Minibinder design against a putative alkylmercury lyase

The target is a putative alkylmercury lyase from Actinomycetota, possibly a single domain of the full protein. Its binding site consists mostly of loops, with a few helical residues alongside.

Target sequence: MEITLLYFDGCPNWKVADQRLQLLAAEHRELTVIHQLVETPEQAIDVGFFGSPSLQLNGADLFAEPDSQVGLACRRYNTPDGYEGAPTLSQLRAALAVE

Starting binder, 67 residues in three helices: NEDEEWALRDTYETVMNILSKGFSKEEIRRKARVLRYGYLTYVRQYRLSERVKRRMREMIEELERLA

Predicted starting complex, target first:
């Protein structure tokens, strides 16, 4: 299972998401994490980038909402603890259907 | 409001993160351009007061002046 972590390099939040994904990949050998840099509006449109970080499986954003918009900003995630810059570990487990 | 707090905090933290990484002046200019696109994304996505929008632009301009 290949999970694509889309990000822009100035964003501090993608490293938090990557850390959490690496913990899951250590627990679940079927997970492979791919990093993909997005730096232009054209790239963001092409890949459906909803902000940094974004996580995609088979080209589909794992946390897309009806109001998600393509854009080159840090992404705000609604978590049980409030707004954060990355999904929680529990949210990642649920989205990826892993323990 | 929470949208404005997020936009200001995110802009500040992103600028500080860029400055902390030892990027060249050219790299800082490229990253500031990304932040300009991000500013437009925030303005489209959130209802931000003129004071907040001005403060966000000021932070990006400070980054640009260092390049």
């Amino acid at each position: 299972m290949e999970i694509t972590l889309l990000y822009f390099d100035g964003c501090p939040n993608w490293k938090v998401a990557d850390q959490r994904l690496q913990l899951l990949a250590a627990e679940h050998r079927e997970l492979t994490v791919i990093h993909q840099l997005v730096e232009t509006p054209e790239q963001a449109i092409d890949v459906g980038f909803f902000g940094s970080p974004s996580l995609q499986l088979n080209g589909a954003d794992l946390f897309a909402e009806p109001d998600s918009q393509v854009g080159l900003a840090c992404r705000r995630y609604n978590t049980p603890d409030g707004y954060e810059g990355a999904p929680t570990l529990s949210q990642l487990r649920a989205a990826l259907a892993v323990e | 409001n929470e949208d404005e707090e997020w936009a200001l905090r995110d802009t500040y933290e992103t600028v500080m993160n860029i400055l902390s990484k030892g990027f060249s002046k050219e790299e800082i200019r490229r990253k500031a351009r990304v932040l300009r696109y991000g500013y437009l994304t925030y303005v489209r996505q959130y209802r931000l007061s003129e004071r907040v929008k001005r403060r966000m632009r000021e932070m990006i301009e400070e980054l640009e002046r260092l390049a």

One side of the site is formed by the target's Phe8, Asp9 and Gly10, with Pro12, Lys15 and Glu39 nearby. The other runs from Gln69 to Arg76 and takes in Tyr83 to Gly85. The binder meets it with its first two helices.

All structures and binding effects described here are computed, and none has been measured. Each mutant is made from, and compared with, the best design so far, called the template. Mutations are always in the binder.

Mutant 1. Leu35→Trp changes a helix 2 residue that only grazes the target's Phe8. The complex with this mutant is predicted to be looser than with the template. No reliable binding pose emerges, perhaps because the indole is too bulky for the space beside Phe8. Leu35 stays.

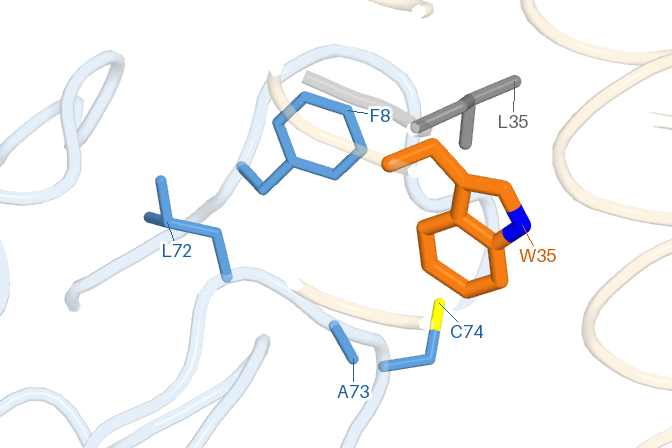
Leu35→Trp near the target's Phe8, Leu72, Ala73 and Cys74, with the old side chain in gray, the new one in orange and target residues in blue. Only one of the repeated predictions is pictured each time, with dashes for its possible hydrogen bonds; the text counts only contacts that most of the models share.

Mutant 2. Gly38→Trp adds a side chain where helix 2 makes a backbone-to-backbone hydrogen bond with the target's Leu72. Predicted affinity shows a steep decline from the template, and the binder cannot be placed with confidence. Glycine probably lets the two backbones approach closely, leaving no room for a large ring.

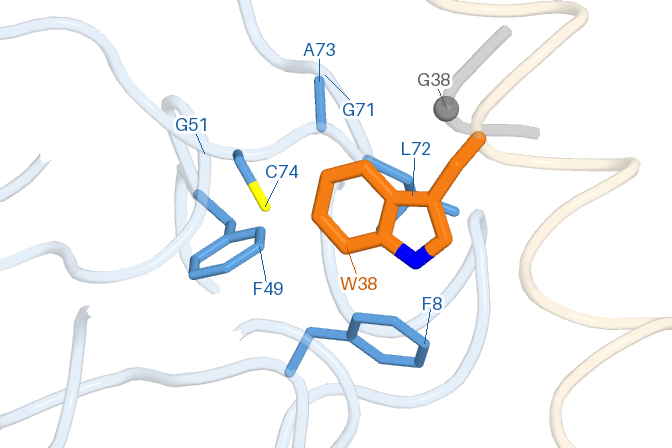
Gly38→Trp with the target's Phe8, Gly71, Leu72, Ala73 and Cys74.

Mutant 3. Lys21→Arg and Val34→Ile are made together. Lys21, in helix 1, lies near the like-charged Lys15 of the target, while Val34, in helix 2, rests on the target's Phe8 and Glu39. Here the prediction is that binding is up. Arg21 remains near Lys15 but forms a salt bridge with the target's Asp9 and a hydrogen bond to its backbone. Ile34 keeps the valine's contacts and extends to the target's Leu72. Either the polar pairing or the fuller packing could be responsible, and both mutations enter the template.

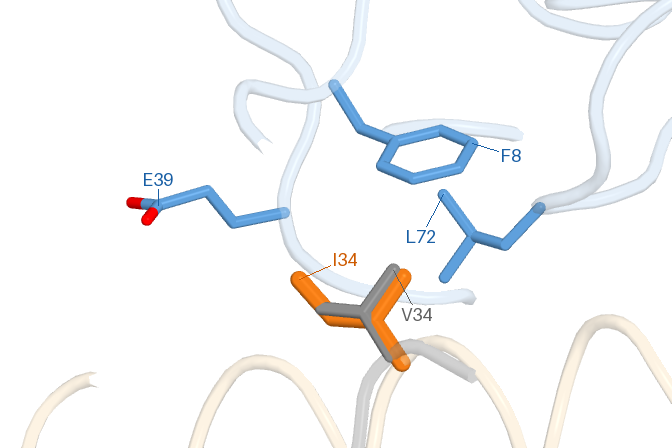
Val34→Ile with the target's Phe8, Glu39 and Leu72.

Mutant 4. Ile34→Tyr puts an aromatic ring in place of the side chain nestled against the target's Phe8, Glu39 and Leu72. The modelled complex is likely much looser than with the template. Its pose is uncertain, which suggests that a space suited to valine or isoleucine cannot hold tyrosine.

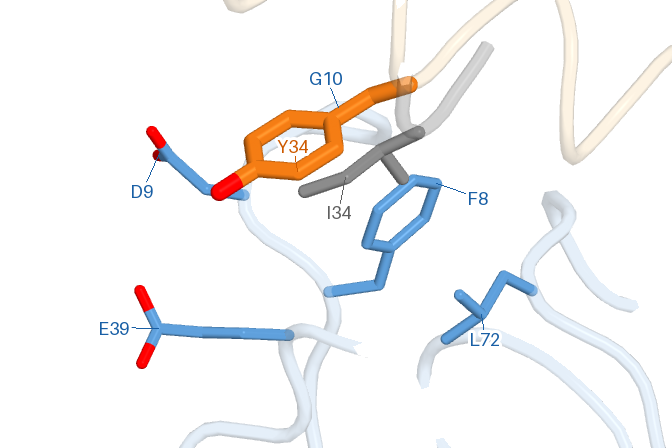
Ile34→Tyr with the target's Phe8, Asp9, Glu39 and Leu72.

Mutant 5. Asn17→Leu is paired with Lys31→Phe. Asn17, in helix 1, hydrogen-bonds to the backbone of the target's Gly10 and touches Pro12, and Lys31, in helix 2, lies against the target's Asp9. Expected affinity falls far below the template's, with no dependable pose. Neither new side chain can hydrogen-bond to this polar loop, a plausible cause, although the two effects cannot be separated.

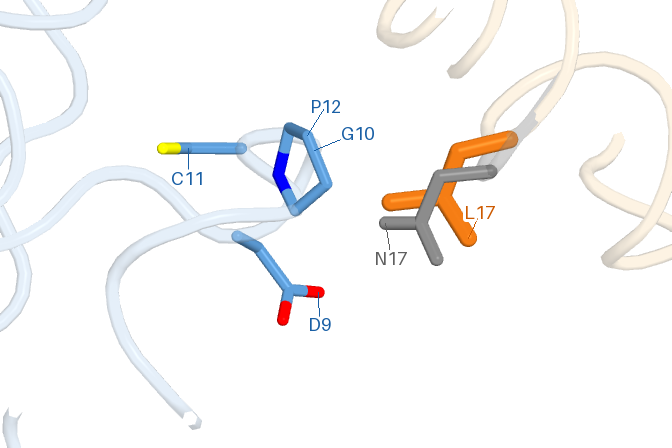
Asn17→Leu with the target's Asp9, Gly10, Cys11 and Pro12.

Mutant 6. Phe23→Met alters the loop between helices 1 and 2, where the ring brushes the target's Asp9. The computed call is that binding is down. Methionine makes the same faint contact, and the binder's Arg21 is no longer near the target's Lys15, so the contacts do not explain the loss. The ring may help support the binder's own loop, and Phe23 is kept.

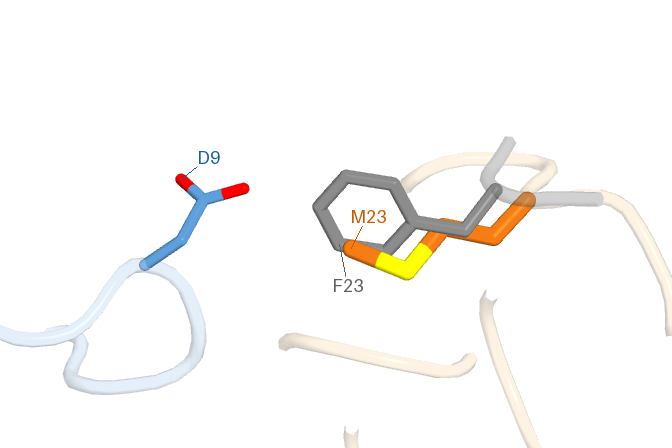
Phe23→Met beside the target's Asp9.

Mutant 7. Leu35→Trp is combined with Arg44→Gln, both in helix 2. In this template Leu35 rests on the target's Phe8, and Arg44 hydrogen-bonds to the target's Gln69. The complex is predicted to be far looser than with the template. Trp35 touches both Phe8 and the target's Ala73, while the shorter Gln44 hardly reaches Gln69. The lost hydrogen bond may contribute, but Trp35 was already unfavorable alone in the starting binder, so the drop cannot be assigned to Gln44.

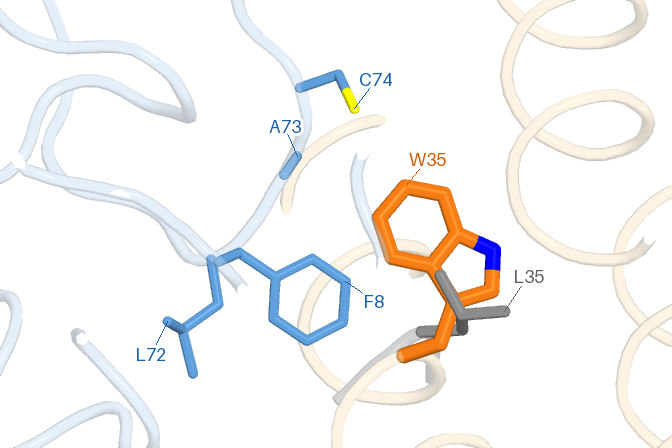
Leu35→Trp with the target's Phe8, Leu72, Ala73 and Cys74.

Mutant 8. Tyr46→Val changes the loop after helix 2, where the tyrosine lies against the target's Arg76 and hydrogen-bonds to it. Modelled affinity declines sharply from the template, and no convincing pose is found. An aromatic face is a good partner for arginine, and valine probably lacks both the reach and the flat surface to replace it.

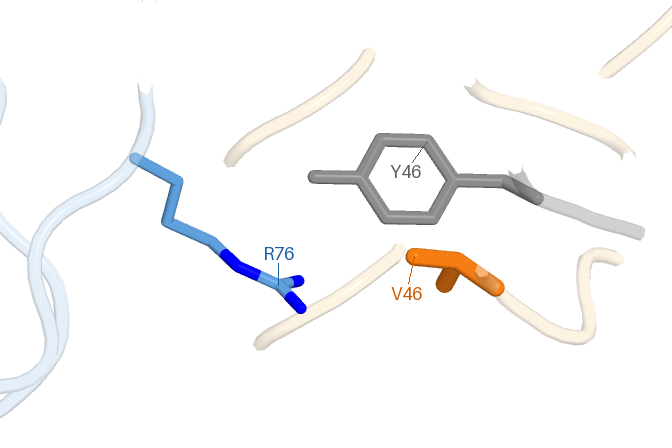
Tyr46→Val beside the target's Arg76.

Mutant 9. Trp6→Tyr and Thr14→Asp both fall in helix 1. Trp6 spreads across the target's Arg76, Tyr83, Glu84 and Gly85, and Thr14 touches the target's Phe8. Binding is predicted to be far down, and the binder's position is unresolved. A smaller ring may cover its patch less well, and a carboxylate may be poorly accommodated against Phe8. Either or both could account for the result.

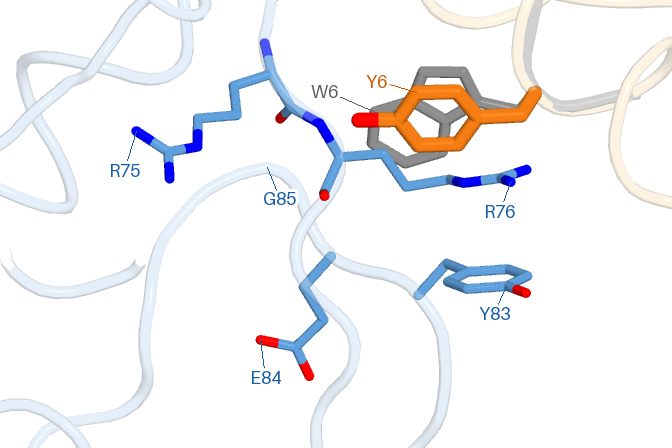
Trp6→Tyr, with the mutant laid onto the template's pose, beside the target's Arg76, Tyr83, Glu84 and Gly85.

Mutant 10. Lys31→Gln removes a positive charge from helix 2. The lysine formed a salt bridge with the target's Asp9 in the starting binder, but in the template it only rests against that residue. The predicted complex is much tighter than with the template. Gln31 lies against both Asp9 and the target's Gly10, and hydrogen-bonds to the Gly10 backbone. Elsewhere, the binder's Thr14 gains contact with the target's Pro12, and the binder's Glu27 comes near the like-charged Asp9. With the binder's Arg21 already pairing with Asp9, an amide that grips the backbone is probably more useful than another positive charge. This mutant becomes the template.

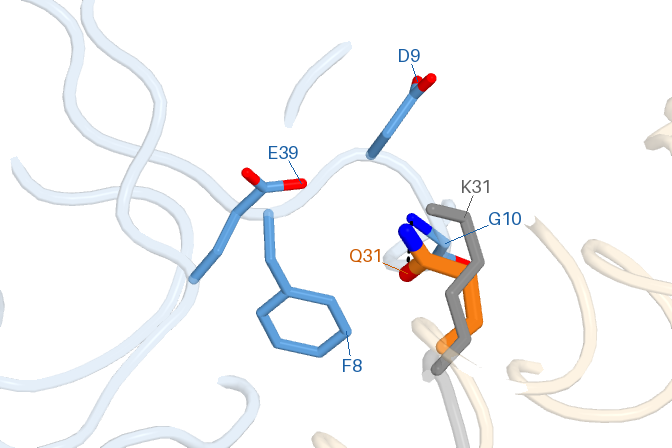
Lys31→Gln with the target's Phe8, Asp9, Gly10 and Glu39.

Mutant 11. Ile34→Leu moves the branch point of the side chain that meets the target's Phe8, Glu39 and Leu72. Computed affinity shows a large decline from the template. Leu34 keeps Phe8 and Glu39 but misses Leu72. The binder's Thr14 also leaves the target's Pro12, and its Phe23 and Gln31 no longer rest on the target's Asp9. Since the two isomers are the same size, shape is the likely cause, with β-branched isoleucine seating the binder better.

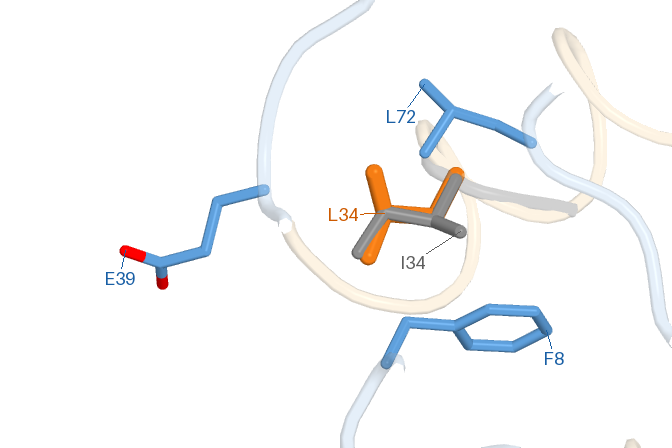
Ile34→Leu with the target's Phe8, Glu39 and Leu72.

Mutant 12. Thr14→Met lengthens a helix 1 side chain that contacts the target's Phe8 and Pro12. The prediction puts binding well down. Met14 keeps Phe8 but trades Pro12 for the target's Cys74, and the binder's Leu35 loses its contact with Phe8. The longer chain seems to disturb packing that compact, neutral threonine allows.

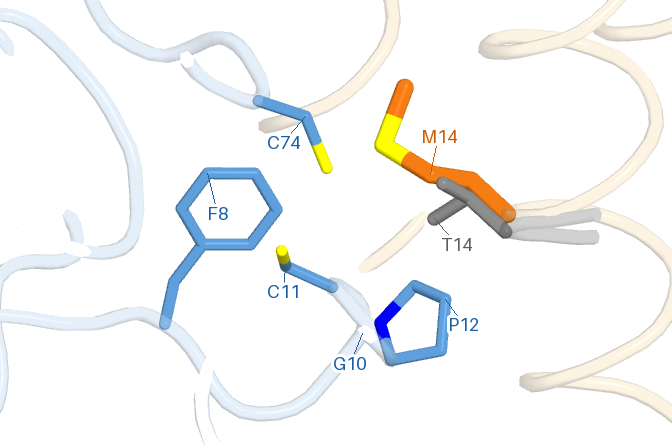
Thr14→Met with the target's Phe8, Pro12 and Cys74.

Mutant 13. Glu2→Pro is made with Ile34→Asp. Glu2, at the start of helix 1, touches the target's Tyr83, and Ile34 sits against the target's Phe8, Glu39 and Leu72. The complex is expected to be much looser than with the template, and no trustworthy pose results. Aspartate would put a negative charge among hydrophobic side chains and beside Glu39. That makes it the likelier cause, though a share for the proline cannot be excluded.

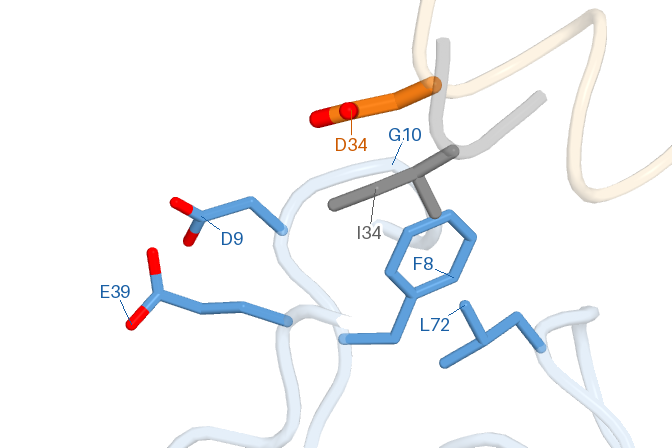
Ile34→Asp with the target's Phe8, Asp9, Glu39 and Leu72.

Mutant 14. Glu13→Asp shortens a helix 1 side chain that just skims the target's Pro12. Predicted affinity shows no real departure from the template. Asp13 has the same charge and the same marginal contact, so the interface probably changes little. The template keeps Glu13.

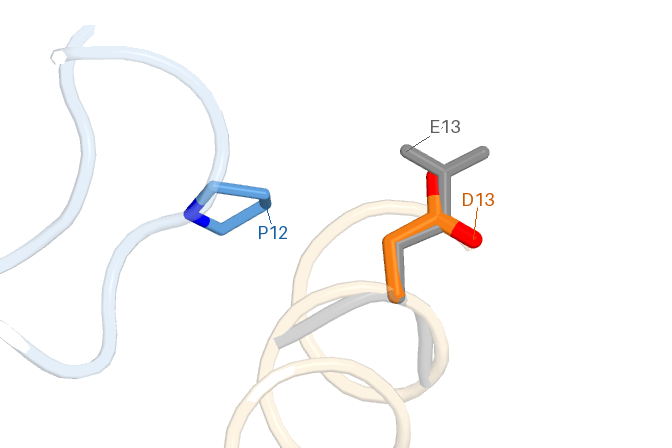
Glu13→Asp beside the target's Pro12.

Mutant 15. Glu62→Tyr is in helix 3, at a position with no lasting contact with the target. In the model, binding is flat. The tyrosine also stays clear of the target, which probably explains why so different a side chain matters so little. It is not carried forward.

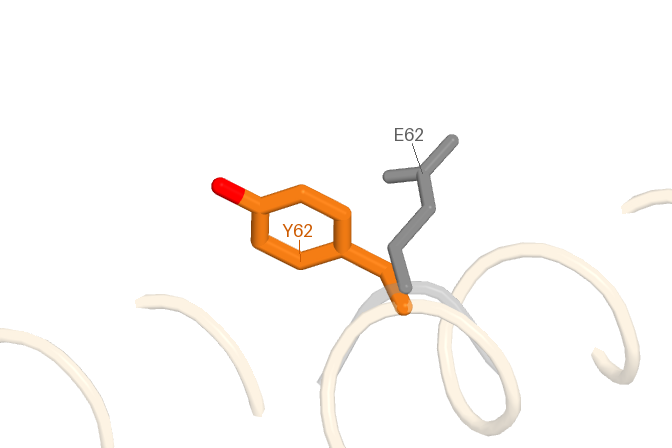
Glu62→Tyr, with no target residue close enough to be drawn.

Mutant 16. Glu4→Asp shortens a side chain near the start of helix 1 that has no regular partner on the target. The complex is predicted to be tighter than with the template. Asp4 has no such partner either. Elsewhere, the binder's Asp10 gains a hydrogen bond to the target's Asn13, while its Tyr46 loses the one to the target's Arg76. These contacts do not clearly explain the gain, which may come from a small adjustment of helix 1. Asp4 joins the template.

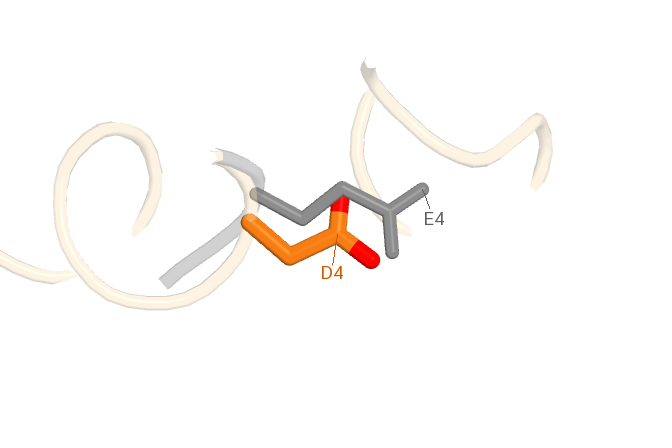
Glu4→Asp, with no target residue near enough to appear.

Mutant 17. Tyr46→Ser keeps a hydroxyl but removes the ring that still lies against the target's Arg76. Expected affinity drops far below the template's. Ser46 makes no consistent contact with the target. Hydrogen bonds from the binder's Asp10 to the target's Asn13, and from the binder's Tyr42 to the backbone of the target's Cys74, also disappear, as does a like-charge approach between the binder's Glu27 and the target's Glu39. Together with the valine mutant, this suggests that the ring braces this end of the interface.

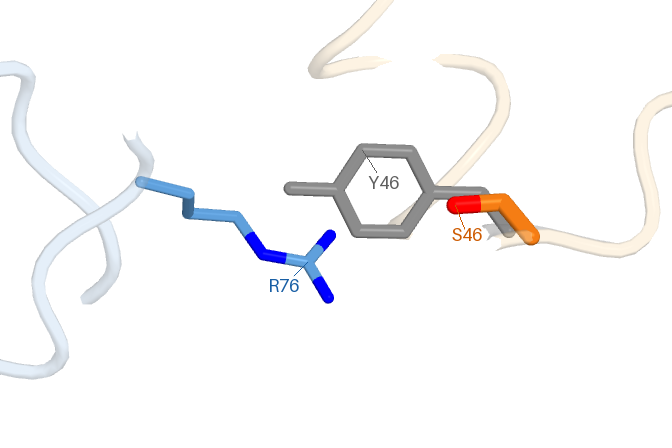
Tyr46→Ser beside the target's Arg76.

Mutant 18. Phe23→Tyr adds a hydroxyl to the loop ring, which by now rests on the target's Asp9. The computed call is that binding is flat. Tyr23 hydrogen-bonds to both the side chain and the backbone of Asp9, but these bonds may only replace ones made with water. Tolerance of tyrosine, unlike methionine, fits a preference for a ring here. Phe23 is retained.

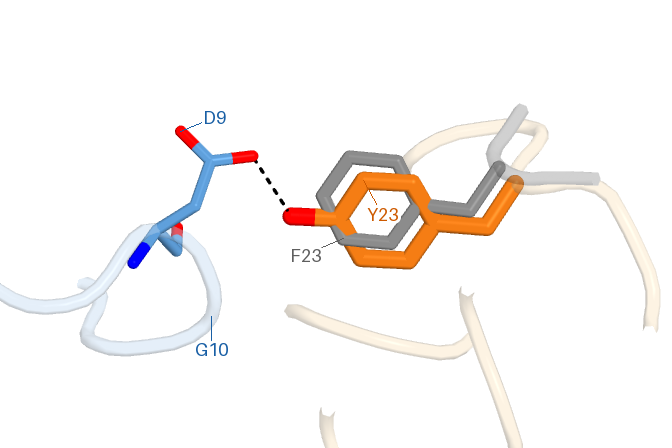
Phe23→Tyr with the target's Asp9 and Gly10.

The best design is mutant 16, which carries Glu4→Asp, Lys21→Arg, Lys31→Gln and Val34→Ile. It is predicted to bind far better than the starting binder, and its interface is modelled with confidence.

Final binder: NEDDEWALRDTYETVMNILSRGFSKEEIRRQARILRYGYLTYVRQYRLSERVKRRMREMIEELERLA

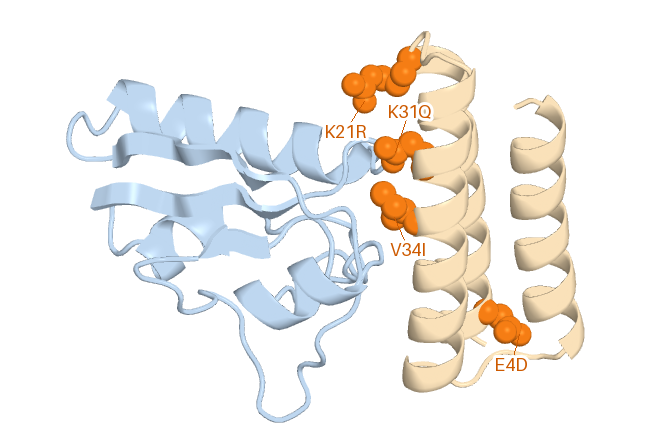
The whole final complex, with the target in pale blue, the binder in pale orange and the side chains that differ from the start as orange spheres.

The predictions favor a binder with closely fitted side chains around the target's Phe8 and Leu72: β-branched Ile34, compact Thr14, Leu35, and Gly38 where the backbones meet. Along the target's Asp9 and Gly10 they favor hydrogen-bonding groups, most clearly Gln31, supported by Asn17 and Arg21, which were changed only in double mutants. An aromatic ring at binder position 23 also suits this edge.

At the other end, the predictions favor the binder's Tyr46 against the target's Arg76. The binder's Trp6 covers the neighboring patch, and its Tyr42 and Arg44 hydrogen-bond to the target's Gln69 to Cys74 loop, though none of these was tested alone. Asp4 helps in the model for unclear reasons, while binder positions 13 and 62 tolerate the changes tried.

The changes to avoid, on these predictions, are bulky rings at binder positions 34, 35 and 38, leucine or probably a negative charge at 34, a long side chain at 14, methionine at 23 and a small residue at 46.